# Designing a nanobody against an archaeal JAB domain-containing protein

Target sequence: MNKHLKFFQEIQDLDVESEEVKREIIEMVTNEYWYLIYTASRLLSREISVLIDCNDEIWVDWGTVSQVKLSPPVGAKLPFKLWVHTHPYNNAYWSFTDRQSLEIAKTILEKALVLGEDGILFAQIQSTFSKVNGEIVRNLSWTEEDVTSWFEHHFKDFERSAN

Starting nanobody, numbered sequentially like the target: QVQLVESGGGLVRTGGSLRLSCAASGSIIKDNAIKWYRQAPGLQREWIATIRISGRTDYASSVEGRFTGSRENEETVYLYLNNLEPEDTAVYYCEVFELETLLFYWGQGTQVTVSS

This is the structural model for those sequences.
Amino acid sequence: MNKHLKFFQEIQDLDVESEEVKREIIEMVTNEYWYLIYTASRLLSREISVLIDCNDEIWVDWGTVSQVKLSPPVGAKLPFKLWVHTHPYNNAYWSFTDRQSLEIAKTILEKALVLGEDGILFAQIQSTFSKVNGEIVRNLSWTEEDVTSWFEHHFKDFERSAN
Amino acid sequence: QVQLVESGGGLVRTGGSLRLSCAASGSIIKDNAIKWYRQAPGLQREWIATIRISGRTDYASSVEGRFTGSRENEETVYLYLNNLEPEDTAVYYCEVFELETLLFYWGQGTQVTVSS
């Protein structure tokens, strides 16, 4: 049986405080198995937040059923390469809380994903030239559209994890 | 294809009670946690309960103490709704995870309407 299938069989009776759950989430992040992370979030009925710092250290945090903030952990090294969080019961969109997190992190975060029922929505840092200051400005920018559907990700994650 | 059937909804007065059922043939209910959601018109889905494989049950704070989930047998689970309030008016759905496909399935829903 696929290792991840055994985990998903067992997770249905596990608590989020389990170190086993945390270790499995970290492995999924390392392999970019986004649909598997979304699946775990839905089975646990909790939002999951993952940060990857500039040294590639991975930090997992837990939200409520409907909310998690970007909360930099003690020891994480700036800037952050990636913030991923889940909406286990909603589509991928930037909530009010999410937008507040993105605004606060504009200069310290390079990329963000929100994983929802319909797929993935991205925010990514962009460099623009400021004519007023004569310099390149790097800011996180995001769209409310262009959700990448799960069909492609689900198929890839399932096929990759079965090997 | 997984087929879940919710039933037991209806019209009740404030303070009333209902028993919802979620049923499916085969082992899908036996082998998996069953989640209950509800959705009122114009609102997002709200998770309300999880009946774990072990029989442990987790509840959203909005229903804790009033709702009780239980497994009846290998093919049926119940959700007991007690001390119902108008805010509990919604379509109630049960959901199950299918391990082999990594997909979630839910039924057609059952309407619960709580009048003053």

Nothing here is measured in a lab: every structure is predicted, and every effect is judged from the computed interface.

## The binder's three loops

Trial 1 changes the binder's D to F at position 31 and L to F at position 99. D31, in CDR1, only grazes target Q12, while L99, in CDR3, rests against target L5, F8 and Q9. Computed binding goes down sharply. F31 finds no lasting partner, and F99 loses L5. A rigid ring may fit this helix less well than leucine, though either substitution could be responsible.

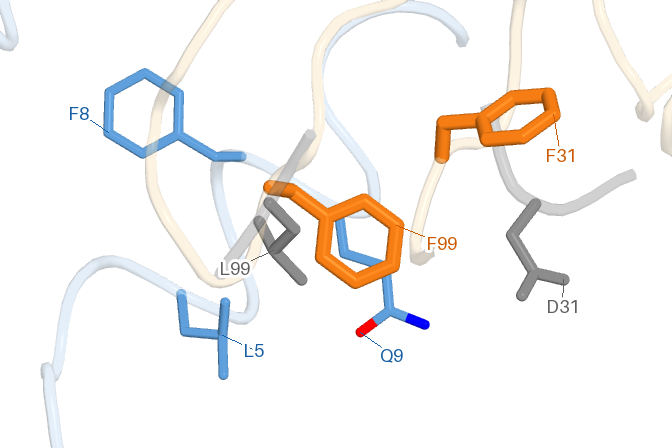
L to F at position 99 and D to F at position 31 near target L5, F8 and Q9, with old side chains gray, new ones orange and target residues blue. The close-ups each come from a single predicted structure, whose polar contacts are dashed; some don't hold up in repeat predictions, and the text doesn't count them.

Trial 2 makes R to N at position 52, S to T at position 54 and T to R at position 101. In CDR2, R52 hydrogen bonds to the backbone of target D13 and L14, and S54 brushes D13; in CDR3, the backbone of T101 bonds to target H154. The calculation disfavors the trio. None of the new residues holds a steady contact, and asparagine is probably too short to replace arginine's bonds.

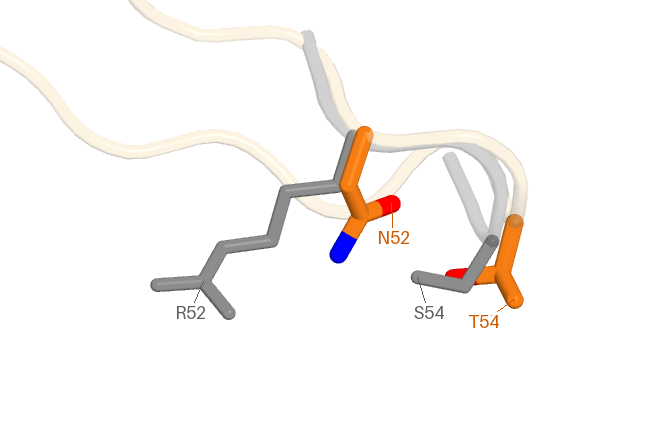
R to N at position 52 and S to T at position 54, with the old binder overlaid on the new pose and no target residue near enough to draw.

Trial 3 introduces K to F at position 35 and R to K at position 56. K35 hydrogen bonds to target S45 and the backbone of L43, and R56 forms a salt bridge with target D15. The pair comes out ahead in the prediction and becomes the working design. K56 keeps the bridge, F35 lies against target Y89, and binder Y37 and T50 gain hydrogen bonds to target R42 and Y89. Removing a positive charge near R42 plausibly helps.

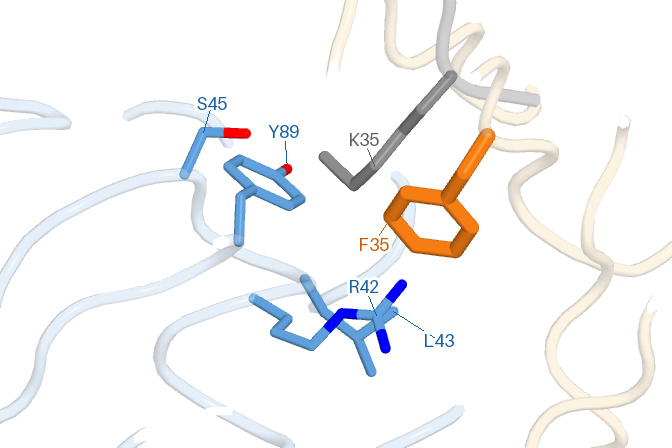
K to F at position 35, among target R42, L43, S45 and Y89.

Trial 4 tries K to E at position 56, the partner of target D15, and F to L at position 97, which touches target F8, Q12, T39 and L43. Computed binding holds about level, and the working design stays. E56 loses the salt bridge and L97 keeps only T39 and L43, so neither the bridge nor the ring appears essential.

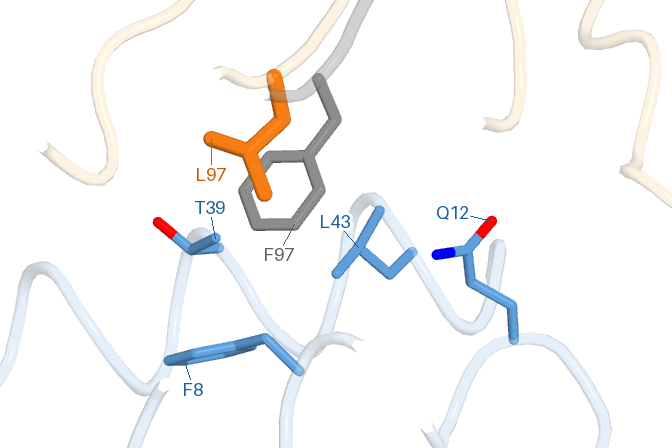
F to L at position 97, with target F8, Q12, T39 and L43.

## CDR3 and the surface around target R42 and Y89

Trial 5 combines F to Y at position 35, L to Q at position 99 and E to Q at position 100. F35 contacts target Y89, L99 covers L5, F8 and Q9, and E100 scarcely reaches L5. The result is a large predicted loss. No reliable binding arrangement emerges, so contacts cannot explain it; added polarity at two hydrophobic contacts is one possibility.

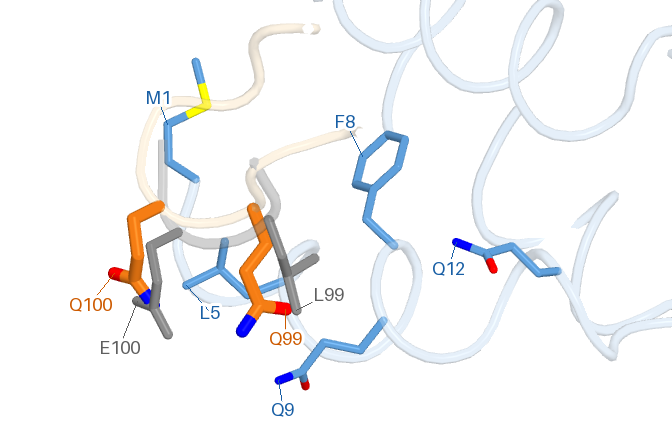
L to Q at position 99 and E to Q at position 100, near target L5, F8, Q9 and Q12.

Trial 6 makes F to I at position 35, beside target Y89, and L to S at position 102. L102 leans on target L5 and F8 and bonds through its backbone to target Y35. The prediction is essentially unchanged, and neither substitution is kept. I35 still meets Y89, suggesting that a nonaromatic hydrophobe can serve, while S102 touches target F158 instead.

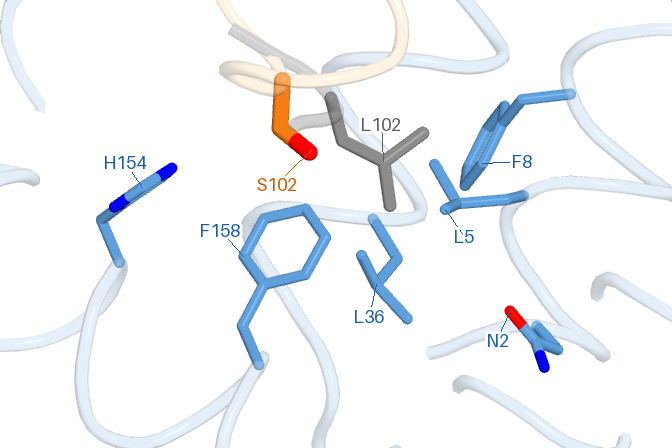
L to S at position 102, amid target L5, F8, H154 and F158.

Trial 7 changes E to Q at position 95 and F to E at position 104. E95 forms a salt bridge with target R42, and F104 sits against T39 and R42. This variant falls far behind in the prediction. Q95 retains a hydrogen bond to R42, while E104 bonds to target Y35. These polar bonds probably cannot repay the combined loss of a charge pair and aromatic packing.

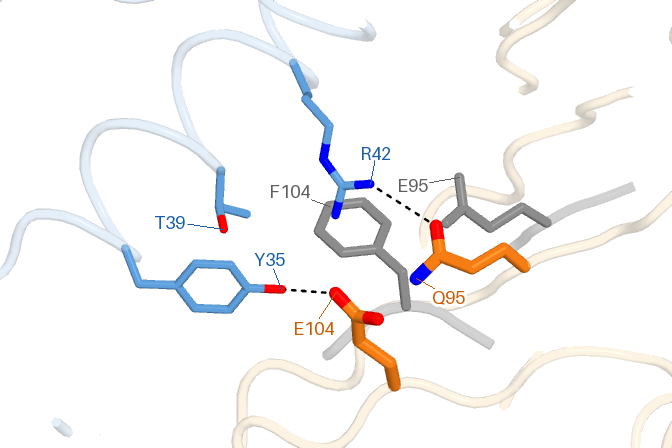
F to E at position 104 and E to Q at position 95, with target Y35, T39 and R42.

## Target residues 12 to 15 and the neighboring helices

Trial 8 pairs R to Y at position 52 with L to F at position 103. R52 now bonds to the backbone of target L14, L43 and L44, whereas L103 only skims target Y35. Computed binding goes down. F103 remains peripheral, and Y52 merely rests on target Q12. Tyrosine likely cannot match arginine's ability to donate hydrogen bonds to several backbone carbonyls at once.

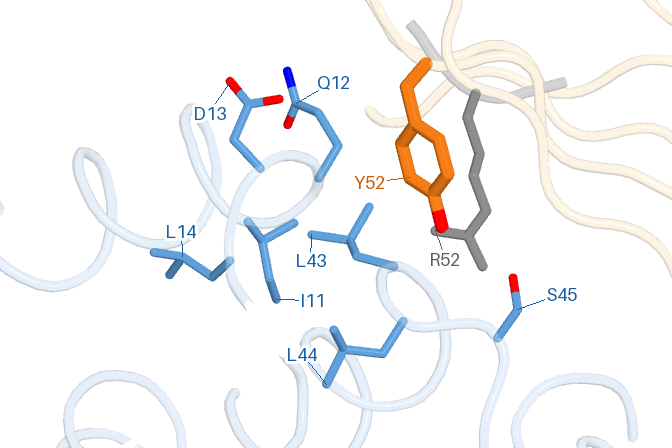
R to Y at position 52, with target Q12, D13, L14, L43 and L44.

Trial 9 introduces S to D at position 54 and L to N at position 99. S54 hydrogen bonds to target D13, and L99 lies on L5, F8 and Q9. A predicted loss follows. D54 puts a negative charge beside D13, which should repel it. N99 gains bonds to the backbone of L5 and Q9 but gives up packing against L5, so it may also contribute.

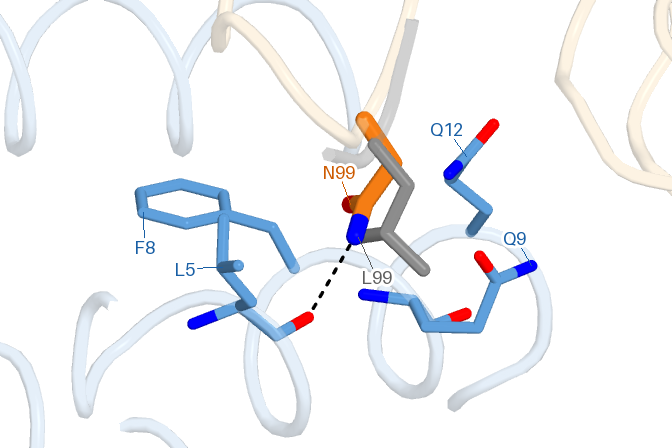
L to N at position 99, beside target L5, F8, Q9 and Q12.

Trial 10 makes D to Y at position 31 and I to P at position 53. D31 is at the fringe of target Q12, and I53 presses against that residue. The calculation favors the pair, and both enter the working design. Y31 stays marginal, P53 contacts both Q12 and D13, and binder R52 adds a bond to the Q12 backbone. Proline may steady CDR2, though its effect is not isolated.

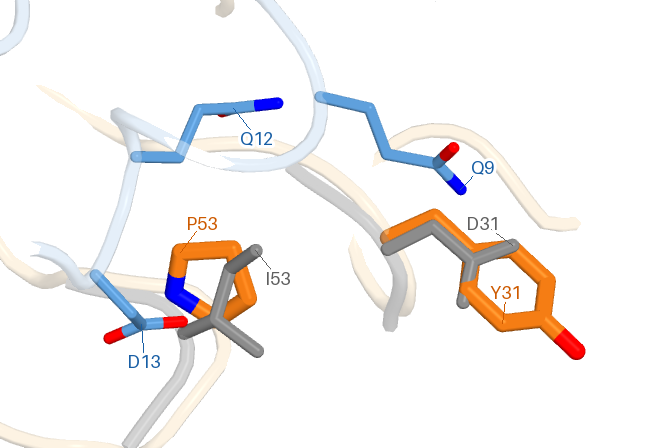
I to P at position 53 and D to Y at position 31, near target Q9, Q12 and D13.

Trial 11 tries A to S at position 33 and L to I at position 103. The backbone of A33 bonds to target Q12, and L103 now touches target H154. Computed binding hardly moves, so the working design stands. S33 adds a bond to Q12, perhaps offset as I103 leaves H154 and binder R52 loses bonds to target L43 and S45.

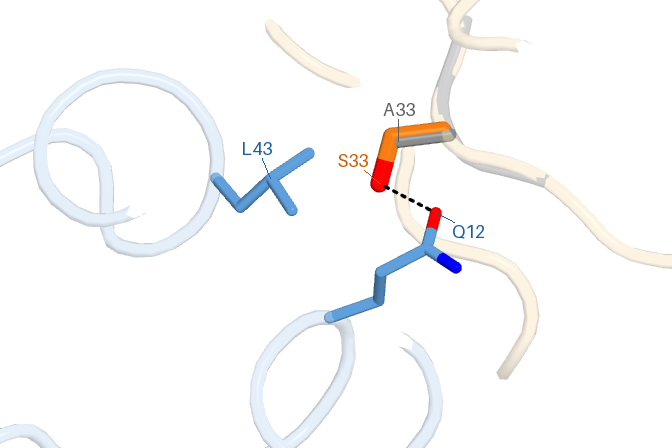
A to S at position 33, with target Q12 and L43.

Trial 12 repeats A to S at position 33 and L to I at position 103, adding F to V at position 97. Beforehand, A33 bonds to target Q12, L103 meets H154, and F97 packs against Q12, T39 and L43. This gives a predicted gain, and all three are carried forward. Comparison with trial 11 points to valine, at least in this combination, although it hardly touches L43. Less bulk may let its neighbors settle: the backbones of binder Y31 and L99 now bond to target Q12 and N2, and F35 reaches target R42.

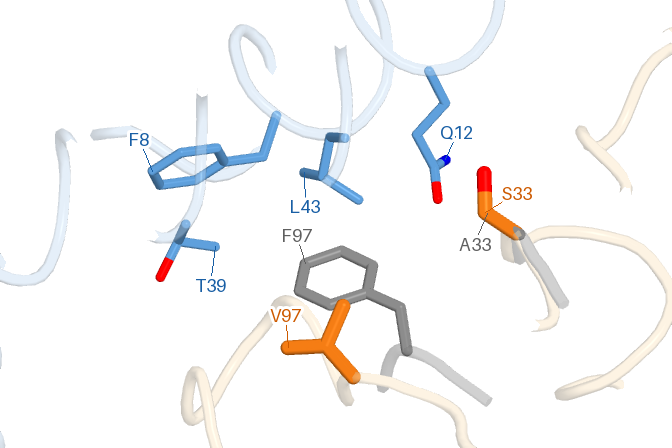
F to V at position 97 and A to S at position 33, with target F8, Q12, T39 and L43.

## CDR1 and its neighbors

Trial 13 restores two starting residues, with S to A at position 33 and F to K at position 35. The backbone of S33 bonds to target Q12, and F35 rests on R42 and Y89. Computed binding drops steeply. A33 keeps its bond and K35 regains target L43 and S45, but binder Y37 and T50 lose their bonds to R42 and Y89. This mirrors trial 3, making lysine the likelier cause.

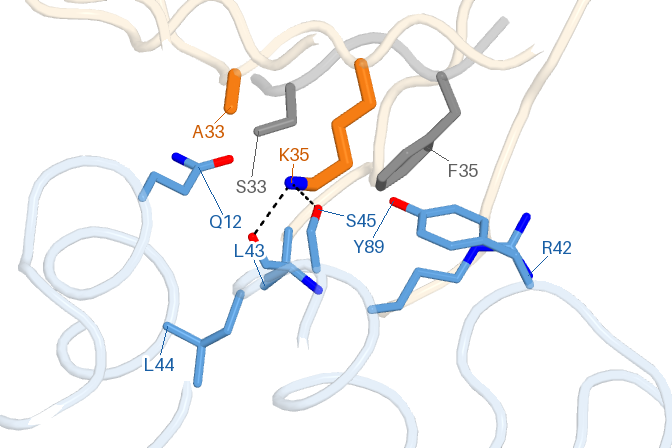
F to K at position 35 and S to A at position 33, with target Q12, R42, L43, S45 and Y89.

Trial 14 combines S to N at position 33, R to G at position 52 and L to H at position 99. S33 bonds to target Q12, R52 to the backbone of Q12, L14 and L44, and L99 contacts N2, F8 and Q9. The calculation strongly disfavors the set. It yields no trustworthy arrangement to interpret, though glycine necessarily removes all of arginine's side-chain bonds.

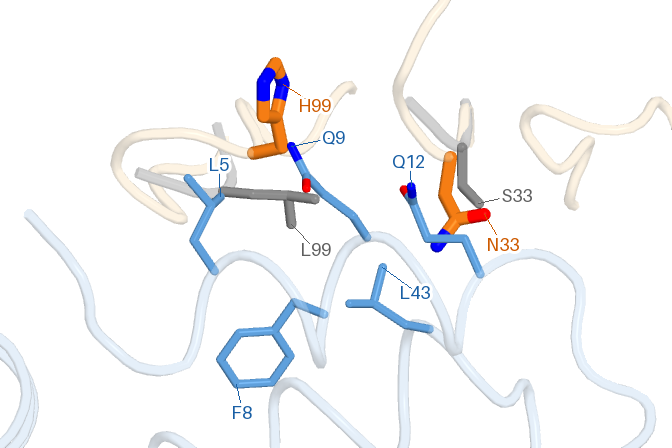
L to H at position 99 and S to N at position 33, overlaid on the earlier design's pose near target L5, F8, Q9, Q12 and L43.

Trial 15 changes Y to F at position 31, whose backbone bonds to target Q12, and F to R at position 35, which lies against target R42 and Y89. The predicted loss is large. F31 preserves its bond, while R35 still touches Y89 but brings a positive charge close to R42. Repulsion is the likely explanation.

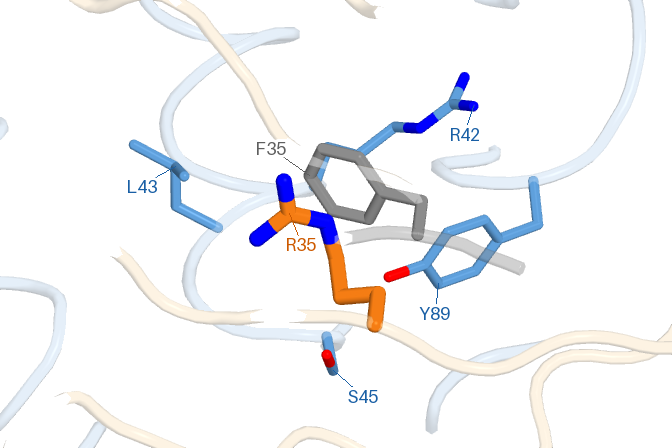
F to R at position 35, among target R42, L43, S45 and Y89.

## The interface as a whole

The best design is that of trial 12, far ahead of the start in predicted binding and with a confidently modelled interface. It carries Y31, S33, F35, P53, K56, V97 and I103.

Its sequence is: QVQLVESGGGLVRTGGSLRLSCAASGSIIKYNSIFWYRQAPGLQREWIATIRPSGKTDYASSVEGRFTGSRENEETVYLYLNNLEPEDTAVYYCEVVELETLIFYWGQGTQVTVSS

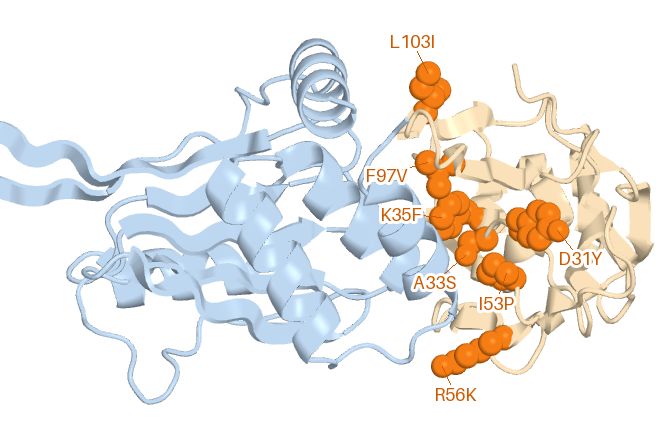
The whole complex, with the target pale blue, the binder pale orange and side chains that differ from the start as orange spheres.

Since substitutions come in groups, most single-position preferences are inferences. Around target R42 and Y89, the predictions favor a hydrophobic residue at binder position 35, with F retained and I apparently tolerated. Binder Y37 and T50 supply hydrogen bonds there, while acidic E95 and aromatic F104 together engage R42.

Along target Q12 to L14, they favor R52 as a donor to the backbone, small neutral S54 beside D13, and P53 in company with Y31. The backbones of binder residues 31 and 33 also hold Q12. In CDR3, they favor leucine at 99 against target F8 and Q9, and compact valine at 97, while positions 56, 102 and 103 appear more forgiving.

The predictions argue against positive charge at binder position 35, negative charge at 54, replacing R52, polar or aromatic replacements for L99, and giving up E95 and F104 together.